The binder covers a surface of the addiction module toxin RelE from Lactobacillaceae that runs from a helical face, across a short run of leucines, to a β-strand and its neighboring loops. Lysines and arginines flank the nonpolar center. All structures and binding outcomes described here are computed from models of the complex, not measured.

Target sequence: MERPKFRAYRRPNGRREFVDYFQSLPPKEQSKLQAVIETVEEKGIEIASRLLLVKKIDKNLYELRSRQGTDYQRALYFHVVDNDYLITHGFSKKTNRTPQREINHAIDLRAEFYRRYRSGNYERP

Starting binder sequence: DEDEDELSEEEELEENERQLTQQVTALVEIVREDLTVFTVKELEATFQMYLEAYLTPEQIRKSPLVRKLRRDVQKVVALVASQ

This is the structural model for those sequences.
Amino acid sequence: MERPKFRAYRRPNGRREFVDYFQSLPPKEQSKLQAVIETVEEKGIEIASRLLLVKKIDKNLYELRSRQGTDYQRALYFHVVDNDYLITHGFSKKTNRTPQREINHAIDLRAEFYRRYRSGNYERP
Amino acid sequence: DEDEDELSEEEELEENERQLTQQVTALVEIVREDLTVFTVKELEATFQMYLEAYLTPEQIRKSPLVRKLRRDVQKVVALVASQ
């Protein structure tokens, strides 16, 4: 079984929204979110789901789940091919519920990615 | 749908402890099913990560729940170490 590999989606203008979000977090929140991602990559999606580190949101749309302090850290991602996954963006919430606005944004970024991917215009870092 | 939560500090702690218990129970179950998934070091680090995600250092030191969960984790640590 191939271990999943997560990368931040890079928009056509070069922006990586997840990187901006990640860098905005306090150090403890950064460390915890990074550890969650590393656990998912090391143990795989099935084990990570049982550990409540990931959750399916919609068809080919998933959520990485981290908690530190009084906030929940969330990152939405989707599967590309083989073991490659792209994180569209991250956000923090005080509640366990994912706002529809964030889900819609991830769907939009996924659609943007697939248009580029099918045309061969997505450059990996 | 309302964005404002009315959870008191005590209700928030209870919810955090529920989620913590859920994650630790899942960890223990996974390890009991397959002792090769986590090393001893990974188990201890993962448990500590879960504690710090939901609880303050004072809560970790004082909680009867944490003492119980630690015993549960140490049982599977012993199984992994003995293979």

Initially, the binder's first helix lies along target Arg50, Leu51 and Leu52, while its second reaches target Lys32, Lys43 and Arg67. Each mutant is made from the best design so far, called the parent, and compared with it. Mutations always refer to the binder.

## Mutant 1: positions 23 and 50

Gln23Ala+Tyr50Leu is predicted to improve binding and becomes the parent. In the first helix, Gln23 gives up a hydrogen bond to the backbone of target Leu51, and alanine nestles against both Leu51 and Leu52. In the second, Leu50 grazes target Leu51, as the tyrosine did, and also Leu53. The binder shifts, its Glu29 forming a salt bridge with target Arg50 and its Gln19 losing a hydrogen bond to target Tyr72. Smaller nonpolar side chains may fit the leucines better, but neither mutation can be credited alone.

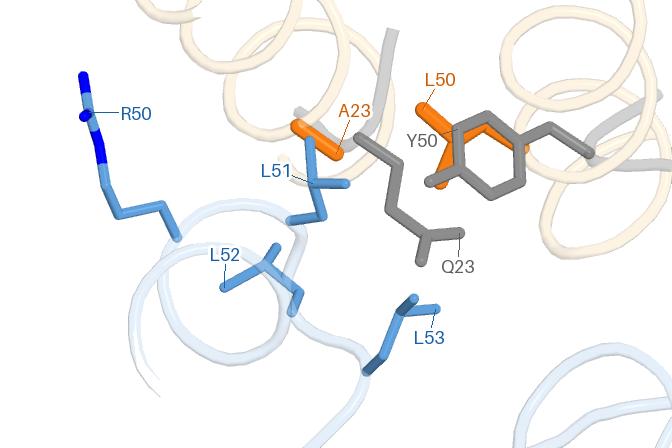
Gln23Ala+Tyr50Leu beside target Arg50, Leu51, Leu52 and Leu53, with old side chains in gray, new ones in orange and target residues in blue. Each close-up shows one of several predicted models, with close polar atoms joined by dashes; only those that persist from model to model count as bonds in the text.

## Mutant 2: position 52

Glu52Asp leaves predicted binding about the same and is not retained. The shorter acid in the second helix no longer rests against target Lys32 but keeps the salt bridge, suggesting that charge matters more than length.

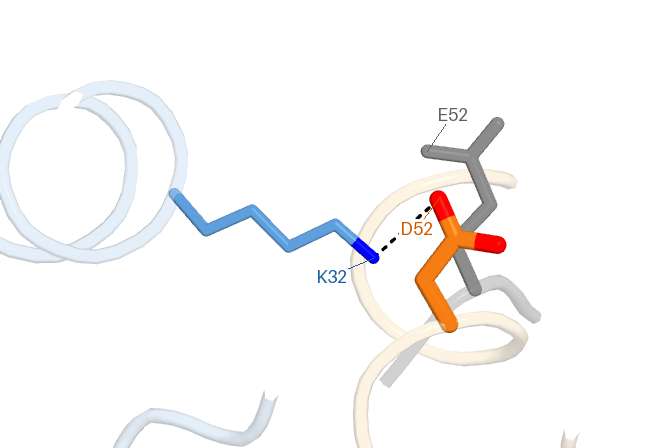
Glu52Asp with target Lys32.

## Mutant 3: position 49

The calculation is indifferent to Met49Ile, so the parent stands. From the second helix, methionine spreads over target Ala35, Val36, Thr39 and Leu53, whereas isoleucine reaches only Ala35. The contacts do not explain why this loss is tolerated.

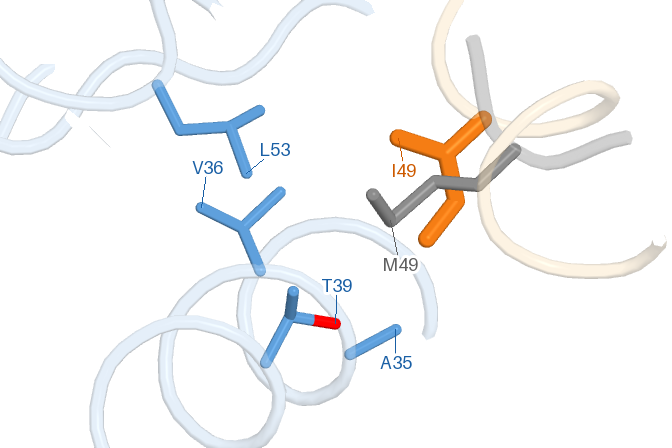
Met49Ile with target Ala35, Val36, Thr39 and Leu53.

## Mutant 4: position 54

Tyr54His is favored by the calculation and is carried forward. Near the end of the second helix, the tyrosine only brushes target Leu52 and Arg67. With histidine there, the binder's backbone hydrogen-bonds to Arg67, perhaps because the smaller ring permits a closer approach.

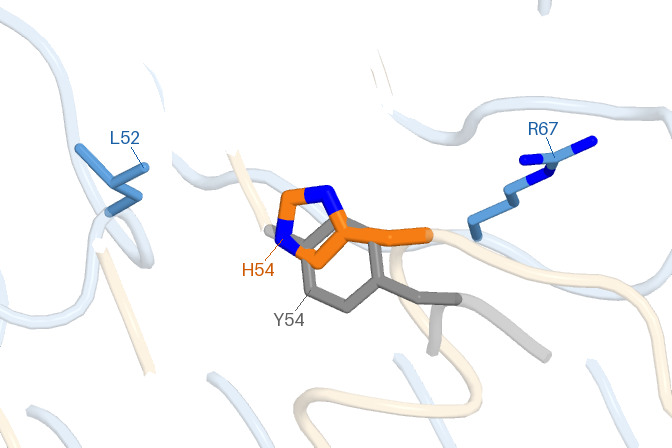
Tyr54His with target Leu52 and Arg67.

## Mutant 5: positions 42 and 52

Glu42Asn+Glu52Ile is predicted to impair binding and is discarded. Both glutamates of the second helix form salt bridges in the parent. Asn42 offers target Lys43 only a neutral hydrogen bond, and Ile52 merely leans on target Lys32. Lost charge pairing is the likely cost, although its division between the sites is unknown.

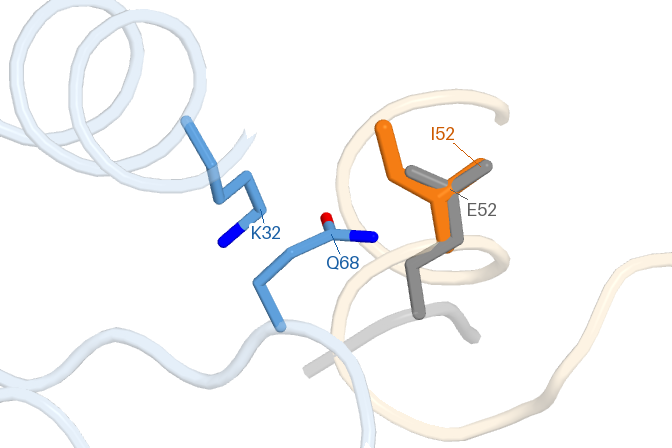
Glu52Ile, from the double mutant, with target Lys32 and Gln68.

## Mutant 6: position 27

The calculation disfavors Leu27Val, and leucine stays. Valine still meets target Leu51 from the first helix, but binder Ile30 loses touch with that residue, and binder Glu52 no longer lies against target Lys32. The longer leucine probably supports the surrounding packing.

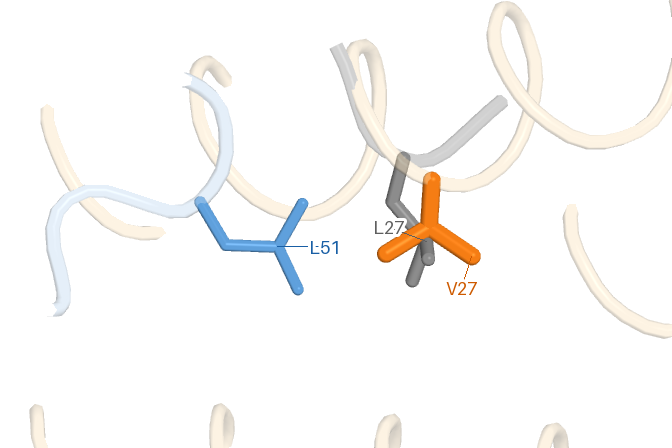
Leu27Val with target Leu51.

## Mutant 7: position 19

Gln19Glu makes no appreciable difference to predicted binding and is set aside. This first-helix residue stays against target Leu52, while its hydrogen bond to target Arg65 becomes a salt bridge. Both it and binder Glu15 gain hydrogen bonds to target Asn96. The cost of stripping water from a charged group may offset these gains.

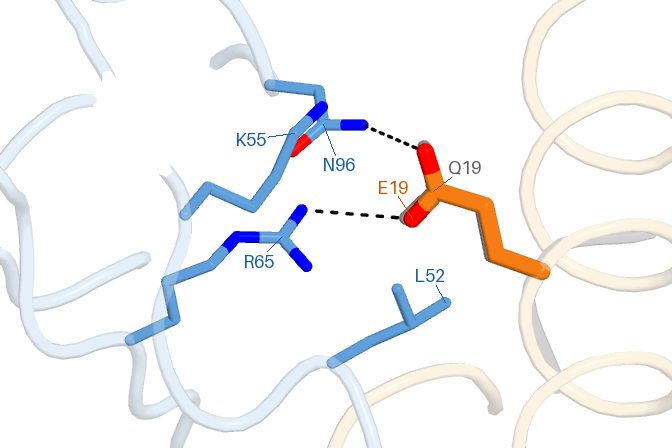
Gln19Glu with target Leu52, Lys55, Arg65 and Asn96.

## Mutant 8: position 26

Ala26Gln is neither favored nor disfavored, leaving the parent in place. Glutamine preserves this first-helix contact with target Arg50 and adds a hydrogen bond, which may be worth little to an arginine already paired with binder glutamates.

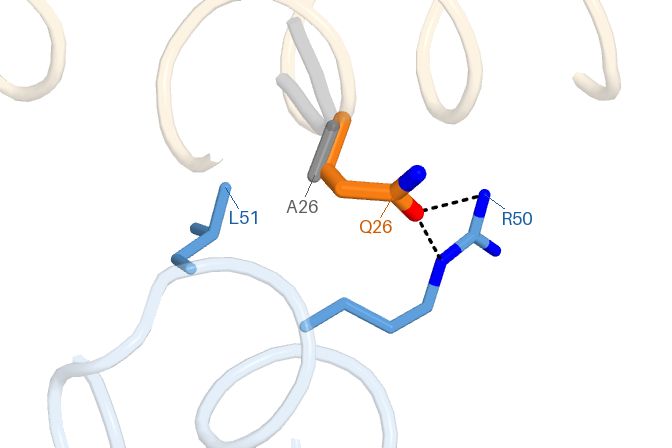
Ala26Gln with target Arg50 and Leu51.

## Mutant 9: position 53

Ala53Asn is predicted to improve binding, giving a new parent. The alanine, in the second helix, scarcely reaches target Arg67. Asparagine hydrogen-bonds to target Lys32 and to the backbone of target Arg65 and Arg67, and fits against Ser66 between them. Binder Met49 also gains packing and a backbone hydrogen bond with Lys32, although binder Glu52 loses its packing there. A compact amide, both donor and acceptor, seems well suited to linking the target's helix and strand.

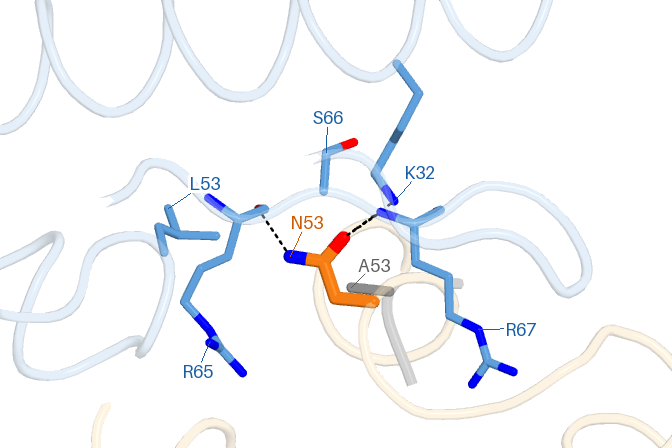
Ala53Asn with target Lys32, Leu53, Arg65, Ser66 and Arg67.

## Mutant 10: position 12

With Glu12Val, predicted binding is essentially unchanged, and the mutation is dropped. Glutamate, early in the first helix, hydrogen-bonds to target Tyr72, while valine makes no lasting contact. This peripheral bond appears dispensable.

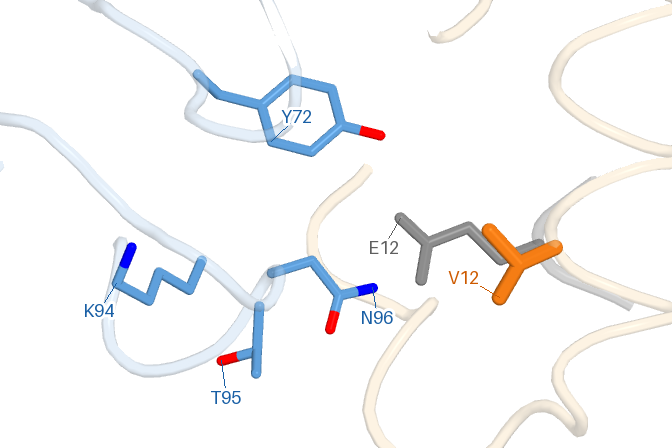
Glu12Val with target Tyr72, Lys94, Thr95 and Asn96.

## Mutant 11: position 55

Leu55Gln is neutral in the calculation and is not adopted. In the loop after the second helix, leucine skims target Arg67 and Gly69, and glutamine only Arg67, probably too lightly for polarity to matter. A new hydrogen bond from binder Glu12 to the backbone of target Asn96 brings no evident benefit.

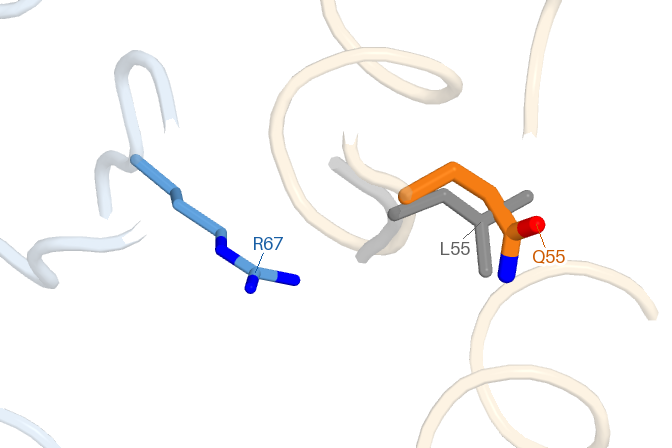
Leu55Gln with target Arg67.

## Mutant 12: positions 19 and 50

Gln19Leu+Leu50Phe is strongly disfavored by the calculation and is abandoned. Leu19 sits on target Leu52 as glutamine did, and Phe50 extends its contact from target Leu51 to Leu53. However, binder Ala23 parts from target Leu51, and binder Met49 loses its hold on target Lys32. The ring may wedge the surfaces apart, consistent with the earlier gain when Tyr50 was replaced, but Leu19 could also be responsible.

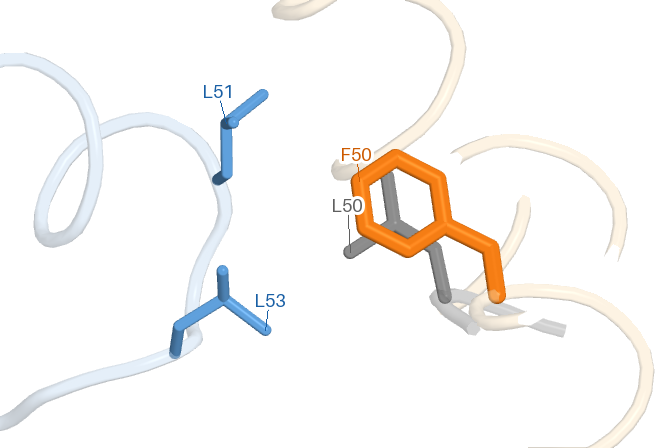
Leu50Phe, from the double mutant, with target Leu51 and Leu53.

## Mutant 13: position 53

Asn53Trp is predicted to impair binding severely, so asparagine remains. Tryptophan lies against target Leu53, Arg65 and Ser66 and keeps the hydrogen bond to the Arg65 backbone, but forfeits those to Lys32 and Arg67. Binder Met49 separates from target Lys32, and binder Asn16 loses its bond to target Tyr72. The indole is probably too bulky for this polar site.

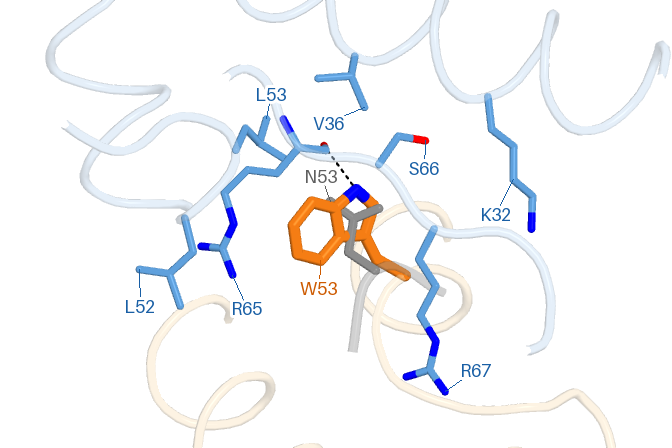
Asn53Trp with target Lys32, Val36, Leu52, Leu53, Arg65, Ser66 and Arg67.

## Mutant 14: positions 19 and 49

Gln19Glu+Met49Ile has little effect on predicted binding and is not kept. Glu19 again pairs with target Arg65. Ile49 retains target Lys32 and Ala35 while relinquishing Val36, Thr39 and Leu53. The result matches that of each mutation alone in earlier parents.

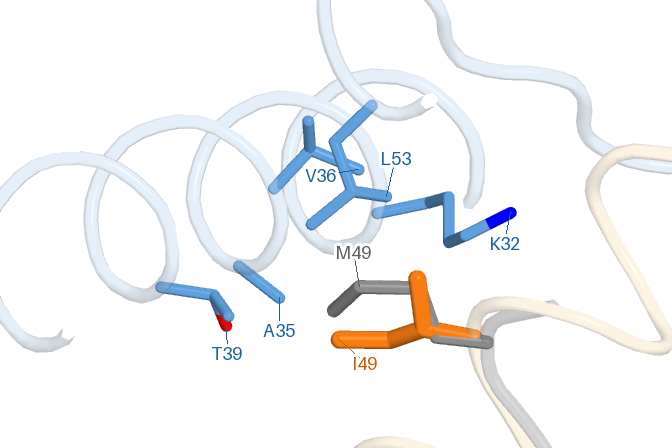
Met49Ile, from the double mutant, with target Lys32, Ala35, Val36, Thr39 and Leu53.

## Mutant 15: position 3

The calculation shows no preference over Asp3His, and the parent is unchanged. Aspartate, in the N-terminal tail, only flanks target Arg97, and histidine finds no stable partner, so little appears to be at stake.

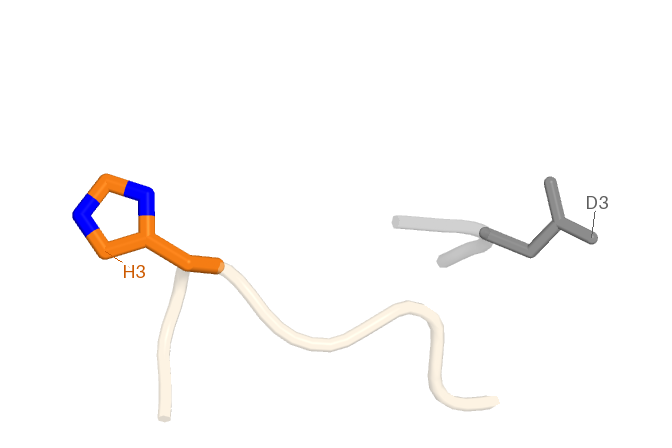
Asp3His, with the old binder overlaid on the new pose and no target residue near enough to draw.

## Mutant 16: position 53

Asn53Tyr is heavily disfavored by the calculation and is likewise discarded. Tyrosine touches target Leu53 but makes none of asparagine's hydrogen bonds. Binder Met49 loses its backbone bond to target Lys32, and binder Glu12 and Asn16 lose theirs to target Tyr72. As with tryptophan, a large ring seems to disturb the interface well beyond its own site.

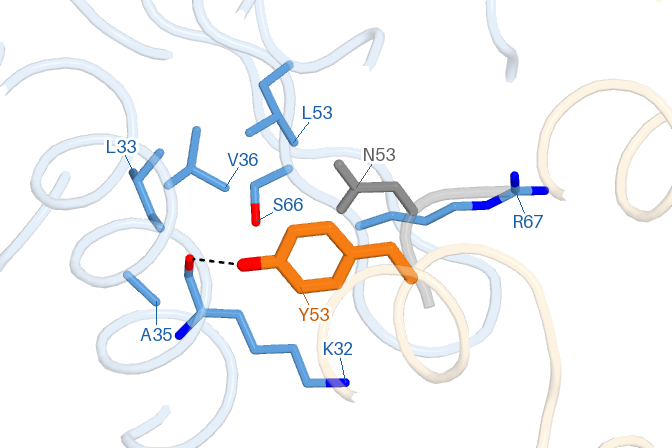
Asn53Tyr with target Lys32, Leu33, Ala35, Val36, Leu53, Ser66 and Arg67.

## Mutant 17: positions 5 and 57

Asp5Trp+Pro57Thr leaves predicted binding much as it was and is not carried forward. Asp5, in the tail, lightly touches target Arg97, and Pro57, in the third helix, rests on target Gly69. Neither replacement makes steady contact, suggesting that both sites are marginal.

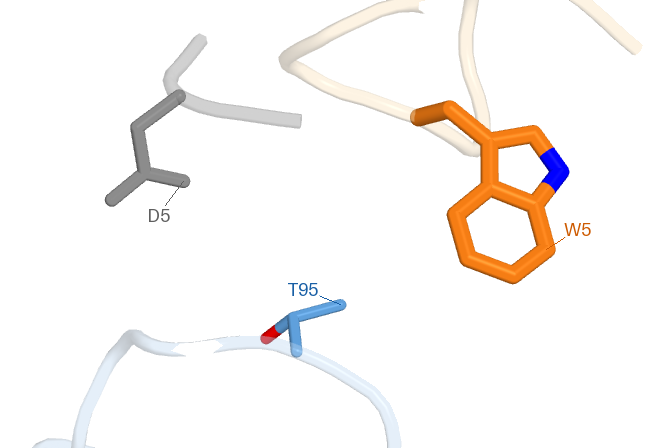
Asp5Trp, from the double mutant, near target Thr95, with the old binder overlaid on the new pose.

## What the target asks of a binder

The best design is mutant 9, which combines Gln23Ala+Tyr50Leu+Ala53Asn+Tyr54His. It is predicted to bind far better than the starting design, and its interface is modeled with confidence.

Final binder sequence: DEDEDELSEEEELEENERQLTQAVTALVEIVREDLTVFTVKELEATFQMLLENHLTPEQIRKSPLVRKLRRDVQKVVALVASQ

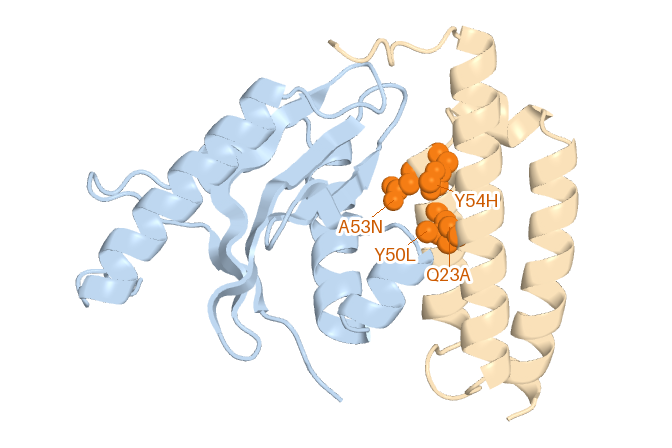
The final complex, with the target in pale blue, the binder in pale orange and side chains that differ from the start as orange spheres.

The predictions favor a closely fitted nonpolar center, with binder Ala23, Leu27, Ile30 and Leu50 gathered around target Leu51. Binder position 49 accepts methionine or isoleucine against target Ala35. At the target strand, they favor asparagine at binder position 53, bridging target Lys32 and the backbone of Arg65 and Arg67, with histidine rather than tyrosine at binder position 54. Acids complete the interface, with binder Glu29 and Glu33 facing target Arg50, binder Glu42 facing target Lys43, and either acid at binder position 52 facing target Lys32.

The calculations argue against large aromatics at binder position 53, shortening Leu27 to valine, neutralizing positions 42 and 52 together, and combining Leu19 with Phe50. Extra polar contacts from positions 19 and 26, and the changes tried in the tail and at the interface's edge, bring no predicted gain.